# Design review: a minibinder against a Clostridium helix-turn-helix regulator

The target was a helix-turn-helix transcriptional regulator from an unclassified Clostridium, possibly a single domain of the full protein.

Target sequence: MKYYKANKFKNIEERIVGMNELLKVLRIKKGCTQDEVAKILGYKSKSGYSMLENGKVELTIHKAKILAKFYKADIKIFLQ

Starting binder: NNMSSEEKREELERMLKRLEKLRQRAVKRKKEVKKQDGGGEEELDEIADYIEFLDFLMAMIEEELAKMQ

Computed backbone of the complex, before any changes:
């Protein structure tokens, strides 16, 4: 399996897809709402997570660790 | 709070179609960059990595859809 950091790409379209689509695929695959993921990450509302999923805010390593545990995924999919 | 199985399948299929279109655009852009003289080697590598990433996401979706049959 190949691992990819969501913000590796220099082209803005590719950067948006990397930050958006990975998180969205994982969330939809698990069957969760944005509100549920927001609660897991400690956001007070889904808007905080929505900004992360839409690429407006970068995914921190701390949150990547939480998501890897939540999705039971190798943390490397969020890293280089 | 959870999505129904039907909602999940529909959303996954919608995402798959979107990723397929993005892949087509990336392939076209790769061809355009190859036509340029001088430079572009780093950009071609980035486009190739992007296509691999799209294929990775599409494979995850296809695997999930197969499980839902």
């Amino acid at each position: 399996m190949k691992y990819y950091k969501a913000n590796k790409f220099k082209n803005i379209e590719e950067r948006i897809v990397g930050m958006n689509e990975l998180l969205k695929v994982l969330r939809i695959k698990k069957g969760c709402t944005q509100d549920e993921v927001a609660k897991i990450l400690g956001y007070k509302s889904k808007s905080g997570y929505s900004m992360l999923e839409n690429g407006k805010v970068e995914l921190t390593i701390h949150k990547a660790k939480i998501l890897a545990k939540f999705y039971k995924a190798d943390i490397k999919i969020f890293l280089q | 709070n959870n999505m129904s199985s039907e909602e999940k399948r529909e959303e996954l299929e919608r995402m798959l179609k979107r990723l397929e279109k993005l892949r087509q655009r990336a392939v076209k852009r790769k061809k355009e960059v190859k036509k340029q003289d001088g430079g572009g080697e780093e950009e071609l590598d980035e486009i190739a990595d992007y296509i691999e990433f799209l294929d990775f996401l599409m494979a995850m979706i296809e695997e999930e859809l197969a499980k839902m049959q």

The 69-residue binder laid two helices against a largely helical site. Binder helix 1 formed salt bridges with the target's Glu13, Glu14, Glu21 and Lys24 and covered its Val17, Val25 and Ile28. Helix 2 set hydrophobic side chains against the target's Gly18, Leu22, Val25 and Leu26 and also reached its N-terminal stretch.

All structures and outcomes here were computed, so each verdict reflects a prediction and not a laboratory measurement.

## Round 1: F56D

The replacement F56D, in helix 2, made the design less likely to bind, by the model. Binder Phe56 had rested against the target's Met1, and with aspartate there the binder could not be placed reliably. A short, charged side chain was probably a poor substitute for a ring covering nonpolar surface. The starting design remained the running best.

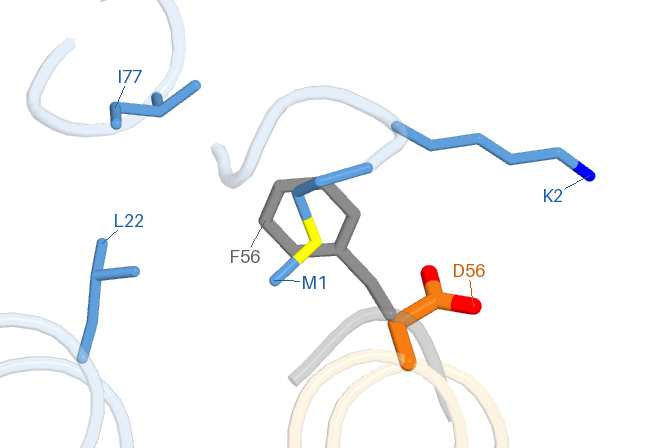
F56D with the target's Met1, Lys2, Leu22 and Ile77, showing the old side chain in gray, the new one in orange and target residues in blue. Only one of the repeated predictions is pictured each time, with dashes for its possible hydrogen bonds; the description keeps to bonds found in a majority of the models.

## Round 2: M3F

M3F, in the binder's N-terminal loop, lowered the predicted likelihood of binding. Met3 had touched the target's Ile28 and Gly31, whereas phenylalanine reached only Ile28. A flexible methionine may follow this edge of the site better than a rigid ring, and Met3 stayed.

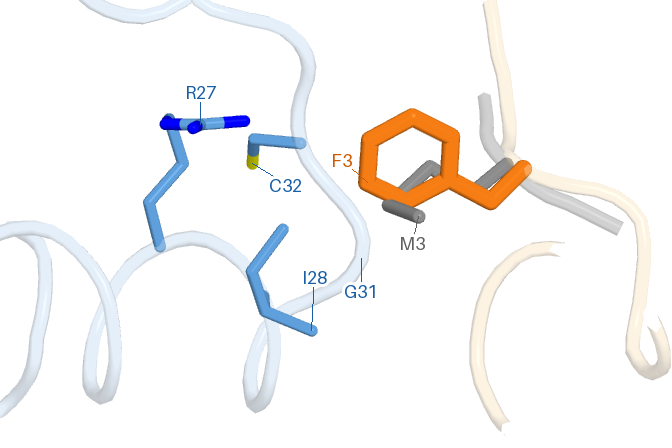
M3F beside the target's Arg27, Ile28, Gly31 and Cys32.

## Round 3: L57H

With L57H in helix 2, the model judged binding far less likely. Binder Leu57 had lain against the target's Glu21 and Leu22 at the centre of the interface, and the variant had no dependable docked arrangement. Histidine's broad, polar ring may be difficult to accommodate between the helices. The replacement was dropped.

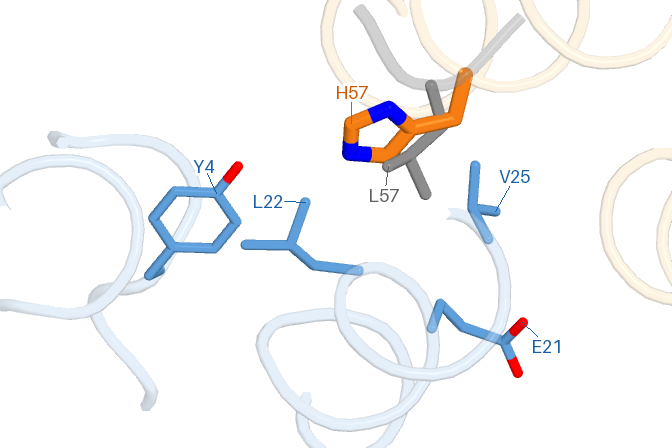
L57H with the target's Tyr4, Glu21, Leu22 and Val25.

## Round 4: E11M and E64Y

Together, E11M in helix 1 and E64Y in helix 2 left the design far less likely to bind in the prediction. Binder Glu11 had made a salt bridge with the target's Lys24 and touched its Ile28, while binder Glu64 had lain against target Lys29. The variant's position on the target was uncertain. Both replacements removed a negative charge near a lysine, a plausible cost, but their effects could not be separated. Neither was kept.

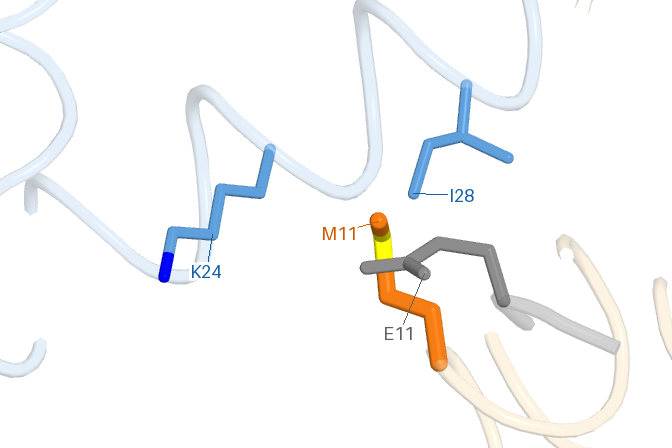
E11M next to the target's Lys24 and Ile28.

## Round 5: Y50K and I61N

Y50K and I61N, both in helix 2, reduced the modelled chance of binding. Binder Tyr50 had covered the target's Glu14 and Val17, and binder Ile61 had met its Val25. No trustworthy complex emerged for the pair. Losing hydrophobic cover over the valines could explain this, although either replacement might have been responsible. The running best was unchanged.

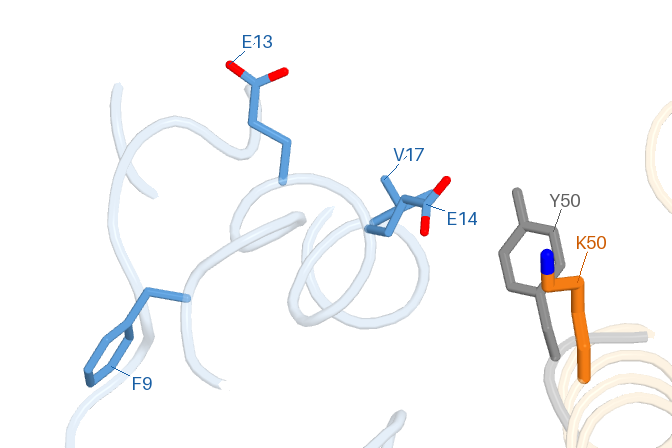
Y50K near the target's Phe9, Glu13, Glu14 and Val17.

## Round 6: E11L and L57K

A variant carrying E11L and L57K was far less likely to bind, by the model. It gave up the binder's Glu11 salt bridge to target Lys24 and the leucine that had fitted against target Glu21 and Leu22, and it could not be docked with confidence. Lysine might in principle pair with Glu21, but a long, charged side chain probably fits this central position badly. That reading agreed with round 3, though E11L could also have contributed. Both were discarded.

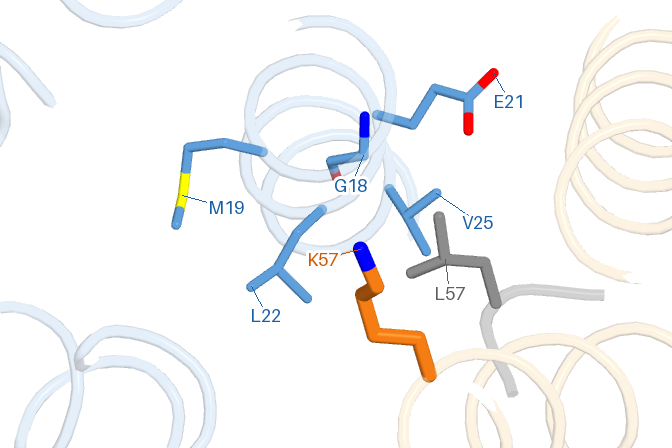
L57K among the target's Gly18, Met19, Glu21, Leu22 and Val25.

## Round 7: I47Y

The replacement I47Y, in helix 2, made the design more likely to bind, by the model. Binder Ile47 had made no consistent contact with the target, whereas tyrosine reached target Ile12 and hydrogen-bonded to Glu14. Nearby, binder Arg29 gained a salt bridge with target Glu13, and binder Glu46 gained contact with target Phe9 and a hydrogen bond to the backbone of Asn11. The longer side chain, with its polar tip, apparently bridged a gap that isoleucine could not. This variant became the running best.

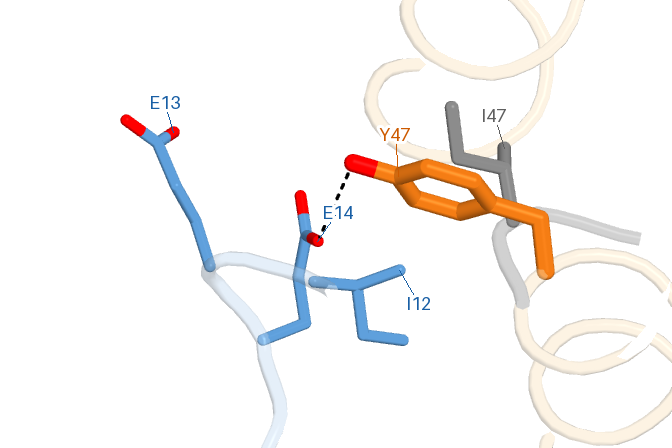
I47Y alongside the target's Ile12, Glu13 and Glu14.

## Round 8: F53W

F53W, in helix 2, left the predicted likelihood of binding about the same. In the running best, Phe53 sat against the target's Gly18 and Leu22. Tryptophan kept those contacts and added a hydrogen bond to the Gly18 backbone. Glycine leaves room on a helix surface, which may be why either ring was accepted, but the added bond brought no clear benefit. The running best kept Phe53.

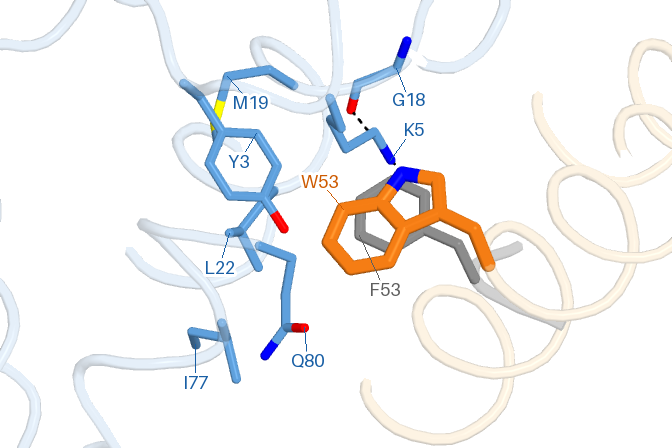
F53W with target residues including Gly18, Met19, Leu22 and Ile77.

## Round 9: Y47H and F53W

When Y47H was combined with F53W, the model rated binding more likely. Binder His47 preserved the hydrogen bond to target Glu14 but lost tyrosine's contact with Ile12. Binder Trp53 again met the target's Gly18 and Leu22 and bonded to the Gly18 backbone, and now also lay against its Lys2, Tyr3 and Tyr4.

Elsewhere, target Glu13 gained a contact from binder Leu22 and a salt bridge from binder Arg25. Target Asn11 lost its contacts with binder Glu46 and met binder Arg29 instead. Since F53W alone had been neutral, the gain came either from histidine or from the combination, and Y47H was not tried alone. Both were carried forward in the new running best.

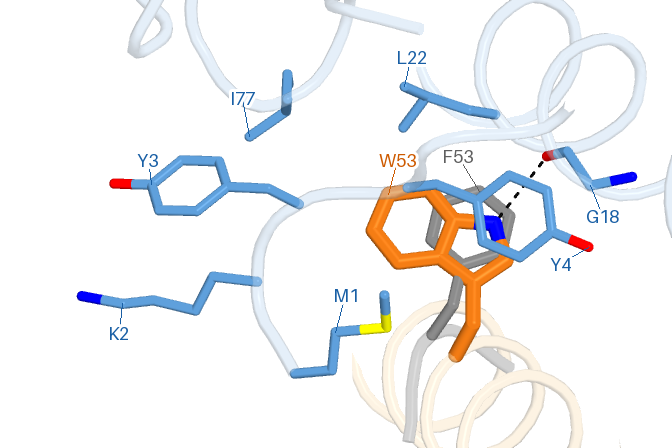
F53W with the target's Met1 to Tyr4, Gly18, Leu22 and Ile77.

## Round 10: L57T

L57T raised the modelled likelihood of binding. Threonine touched the same target residues as leucine, Glu21 and Leu22, but the binder shifted on the target. Its Asn1 reached target Thr33, and its Glu11 regained the salt bridge with target Lys24. Binder Met3 left the target's Ile28 and Gly31, and binder Lys8 lost its hydrogen bond to the backbone of target Lys29.

Set beside histidine and lysine, this suggested that position 57 tolerates some polarity if the side chain is small. The smaller residue may have let the helices settle differently. Thr57 joined the running best.

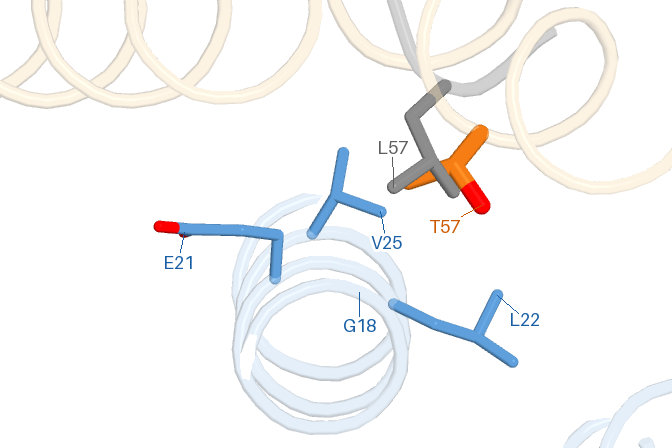
L57T facing the target's Gly18, Glu21, Leu22 and Val25.

## Round 11: E11Q and R29L

E11Q and R29L, toward opposite ends of helix 1, made predicted binding far less likely. Binder Glu11 had paired with target Lys24, while binder Arg29 had paired with target Glu14 and hydrogen-bonded to Asn11. Neither new side chain can form a salt bridge, and the model found no convincing placement for the variant. These charge pairs may hold the helix in register, though the round could not apportion the loss. Neither replacement was retained.

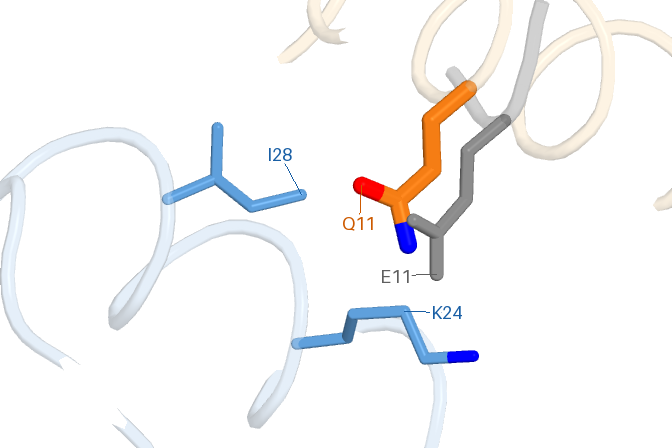
E11Q near the target's Lys24 and Ile28.

## Round 12: R14E

After R14E in helix 1, the design was less likely to bind, by the model. Neither arginine nor glutamate at binder position 14 touched the target consistently, so direct contacts did not explain the result. Binder Lys8 did lose contact with target Ile28, and binder Glu11 fitted less closely against target Lys24, which hinted at an indirect effect. Arg14 stayed.

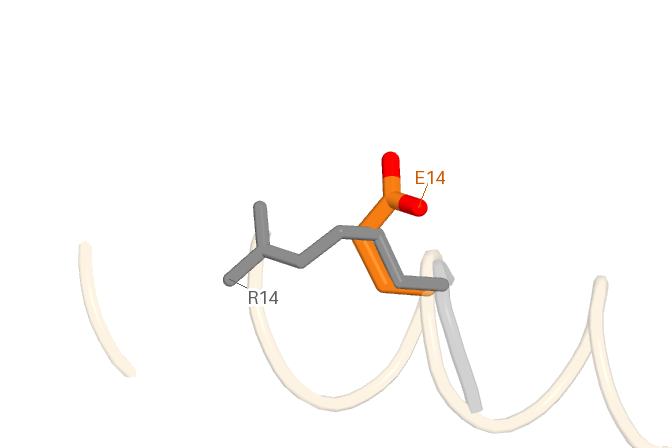
R14E on the binder, with no target residue near enough to be drawn.

## Round 13: M15A

M15A, also in helix 1, lowered the computed chance of binding. Binder Met15 had spanned the target's Glu21, Lys24 and Val25, and alanine reached only Glu21. Binder Leu12 and Met60 picked up target Val25 and Lys29, respectively, but binder Tyr50, Phe56 and Thr57 lost their respective contacts with target Arg15, Leu22 and Glu21. Methionine's length seemed to fill space that a methyl group could not, and the running best kept it.

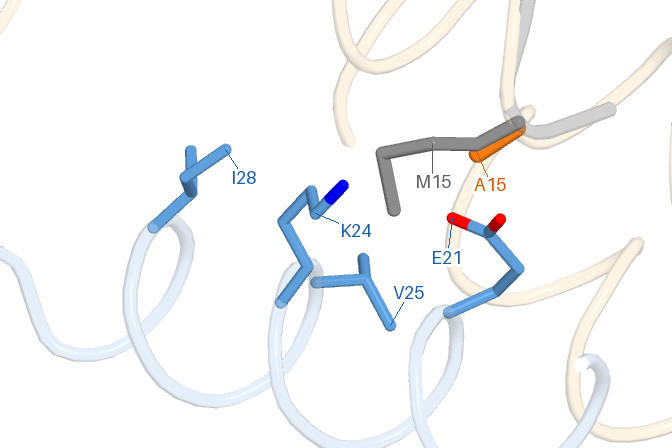
M15A opposite the target's Glu21, Lys24, Val25 and Ile28.

## Round 14: E11L and E64R

The model found the design far less likely to bind with E11L and E64R. The binder's glutamates had met the target's Lys24 and Lys29, and the variant gave no reliable complex. Leucine removed a salt bridge, while arginine probably brought positive charge close to Lys29. Every variant lacking Glu11 had fared this badly, but each carried a second replacement, so its importance remained an inference. The pair was set aside.

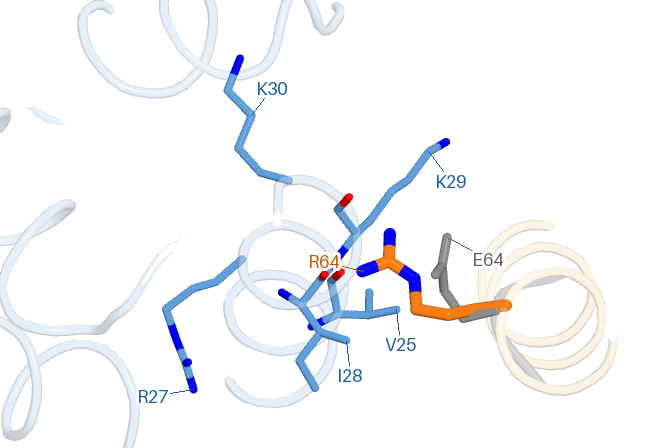
E64R, with the variant superimposed on the earlier design's pose, near the target's Val25, Arg27, Ile28, Lys29 and Lys30.

## Round 15: R29E

R29E made binding less likely in the prediction. Binder Arg29 had offered a hydrogen bond to target Asn11 and a salt bridge to Glu14, and glutamate instead put a negative charge beside that same Glu14. Binder Asn1, Glu11 and Phe56 also lost close contact with target Thr33, Lys24 and Leu22, respectively. Exchanging attraction for repulsion was the likely cause, and Arg29 was retained.

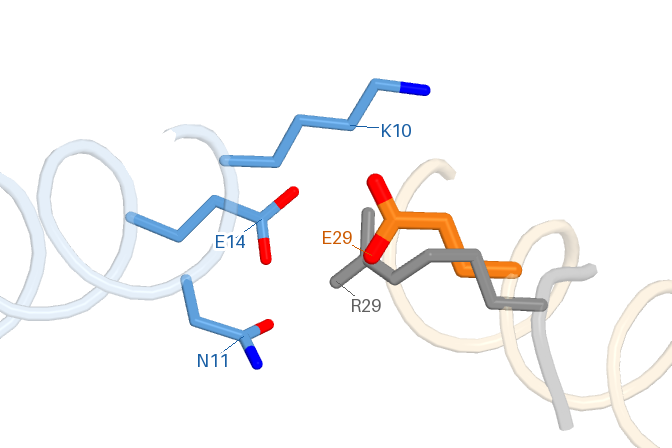
R29E beside the target's Lys10, Asn11 and Glu14.

## Round 16: M60L

With M60L in helix 2, the design was about as likely to bind as before, by the model. Leucine covered the target's Val25 and Leu26, as methionine had. Binder Glu64 gained a salt bridge with target Lys29, while binder Lys67 brought a like charge near that lysine. Either hydrophobic side chain appeared adequate, and the running best kept Met60.

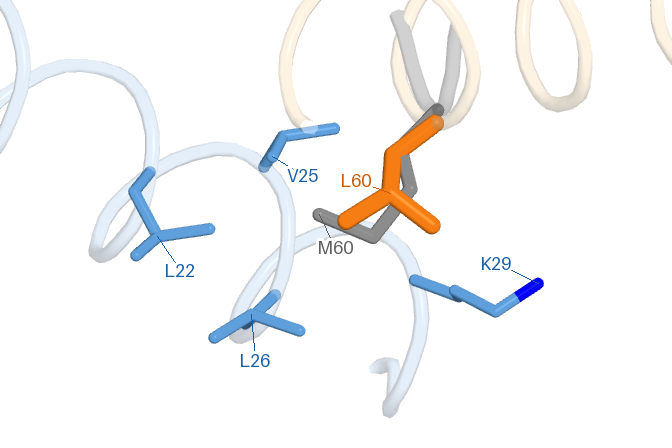
M60L against the target's Leu22, Val25, Leu26 and Lys29.

## The final design

The best design overall came from round 10 and differed from the start by I47H, F53W and L57T. By the model, it was far more likely to bind than the starting design, and its interface was predicted with confidence.

Final binder: NNMSSEEKREELERMLKRLEKLRQRAVKRKKEVKKQDGGGEEELDEHADYIEWLDFTMAMIEEELAKMQ

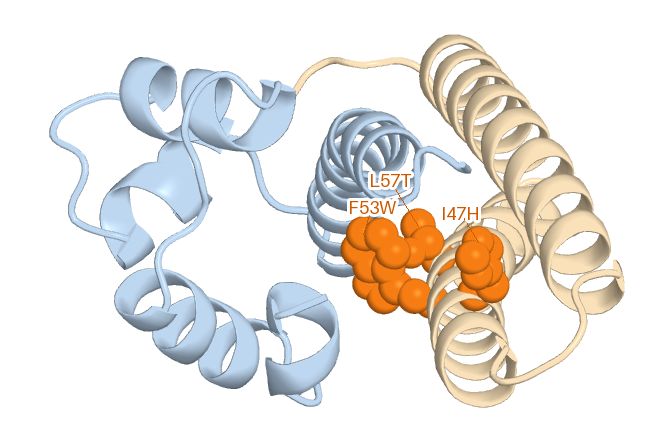
The whole final complex, with the target in pale blue, the binder in pale orange and the side chains that differ from the start as orange spheres.

## What this target wants from a binder

The predictions favored a mostly hydrophobic centre over the target's Gly18, Leu22, Val25 and Leu26. On the binder, that meant a long nonpolar side chain at 15, aromatic rings at 53 and 56, and methionine or leucine at 60, with Ile61 alongside. At 57, compact threonine was preferred to leucine.

Tryptophan at binder position 53 was favored only together with histidine at 47. In the final complex, Trp53 lay against the target's Gly18, Met19, Leu22 and Gln80 and hydrogen-bonded to the backbone of its Ile77. His47 no longer had a consistent target contact, leaving its role uncertain.

Around that centre, the predictions favored complementary charges: most directly binder Arg29 opposite target Glu14 and, on the weaker evidence of paired replacements, binder Glu11 and Glu64 beside target Lys24 and Lys29. On the binder, they argued against histidine and probably lysine at 57, acidic residues at 14, 29 or 56, alanine at 15, phenylalanine at 3, and the combination of lysine at 50 with asparagine at 61.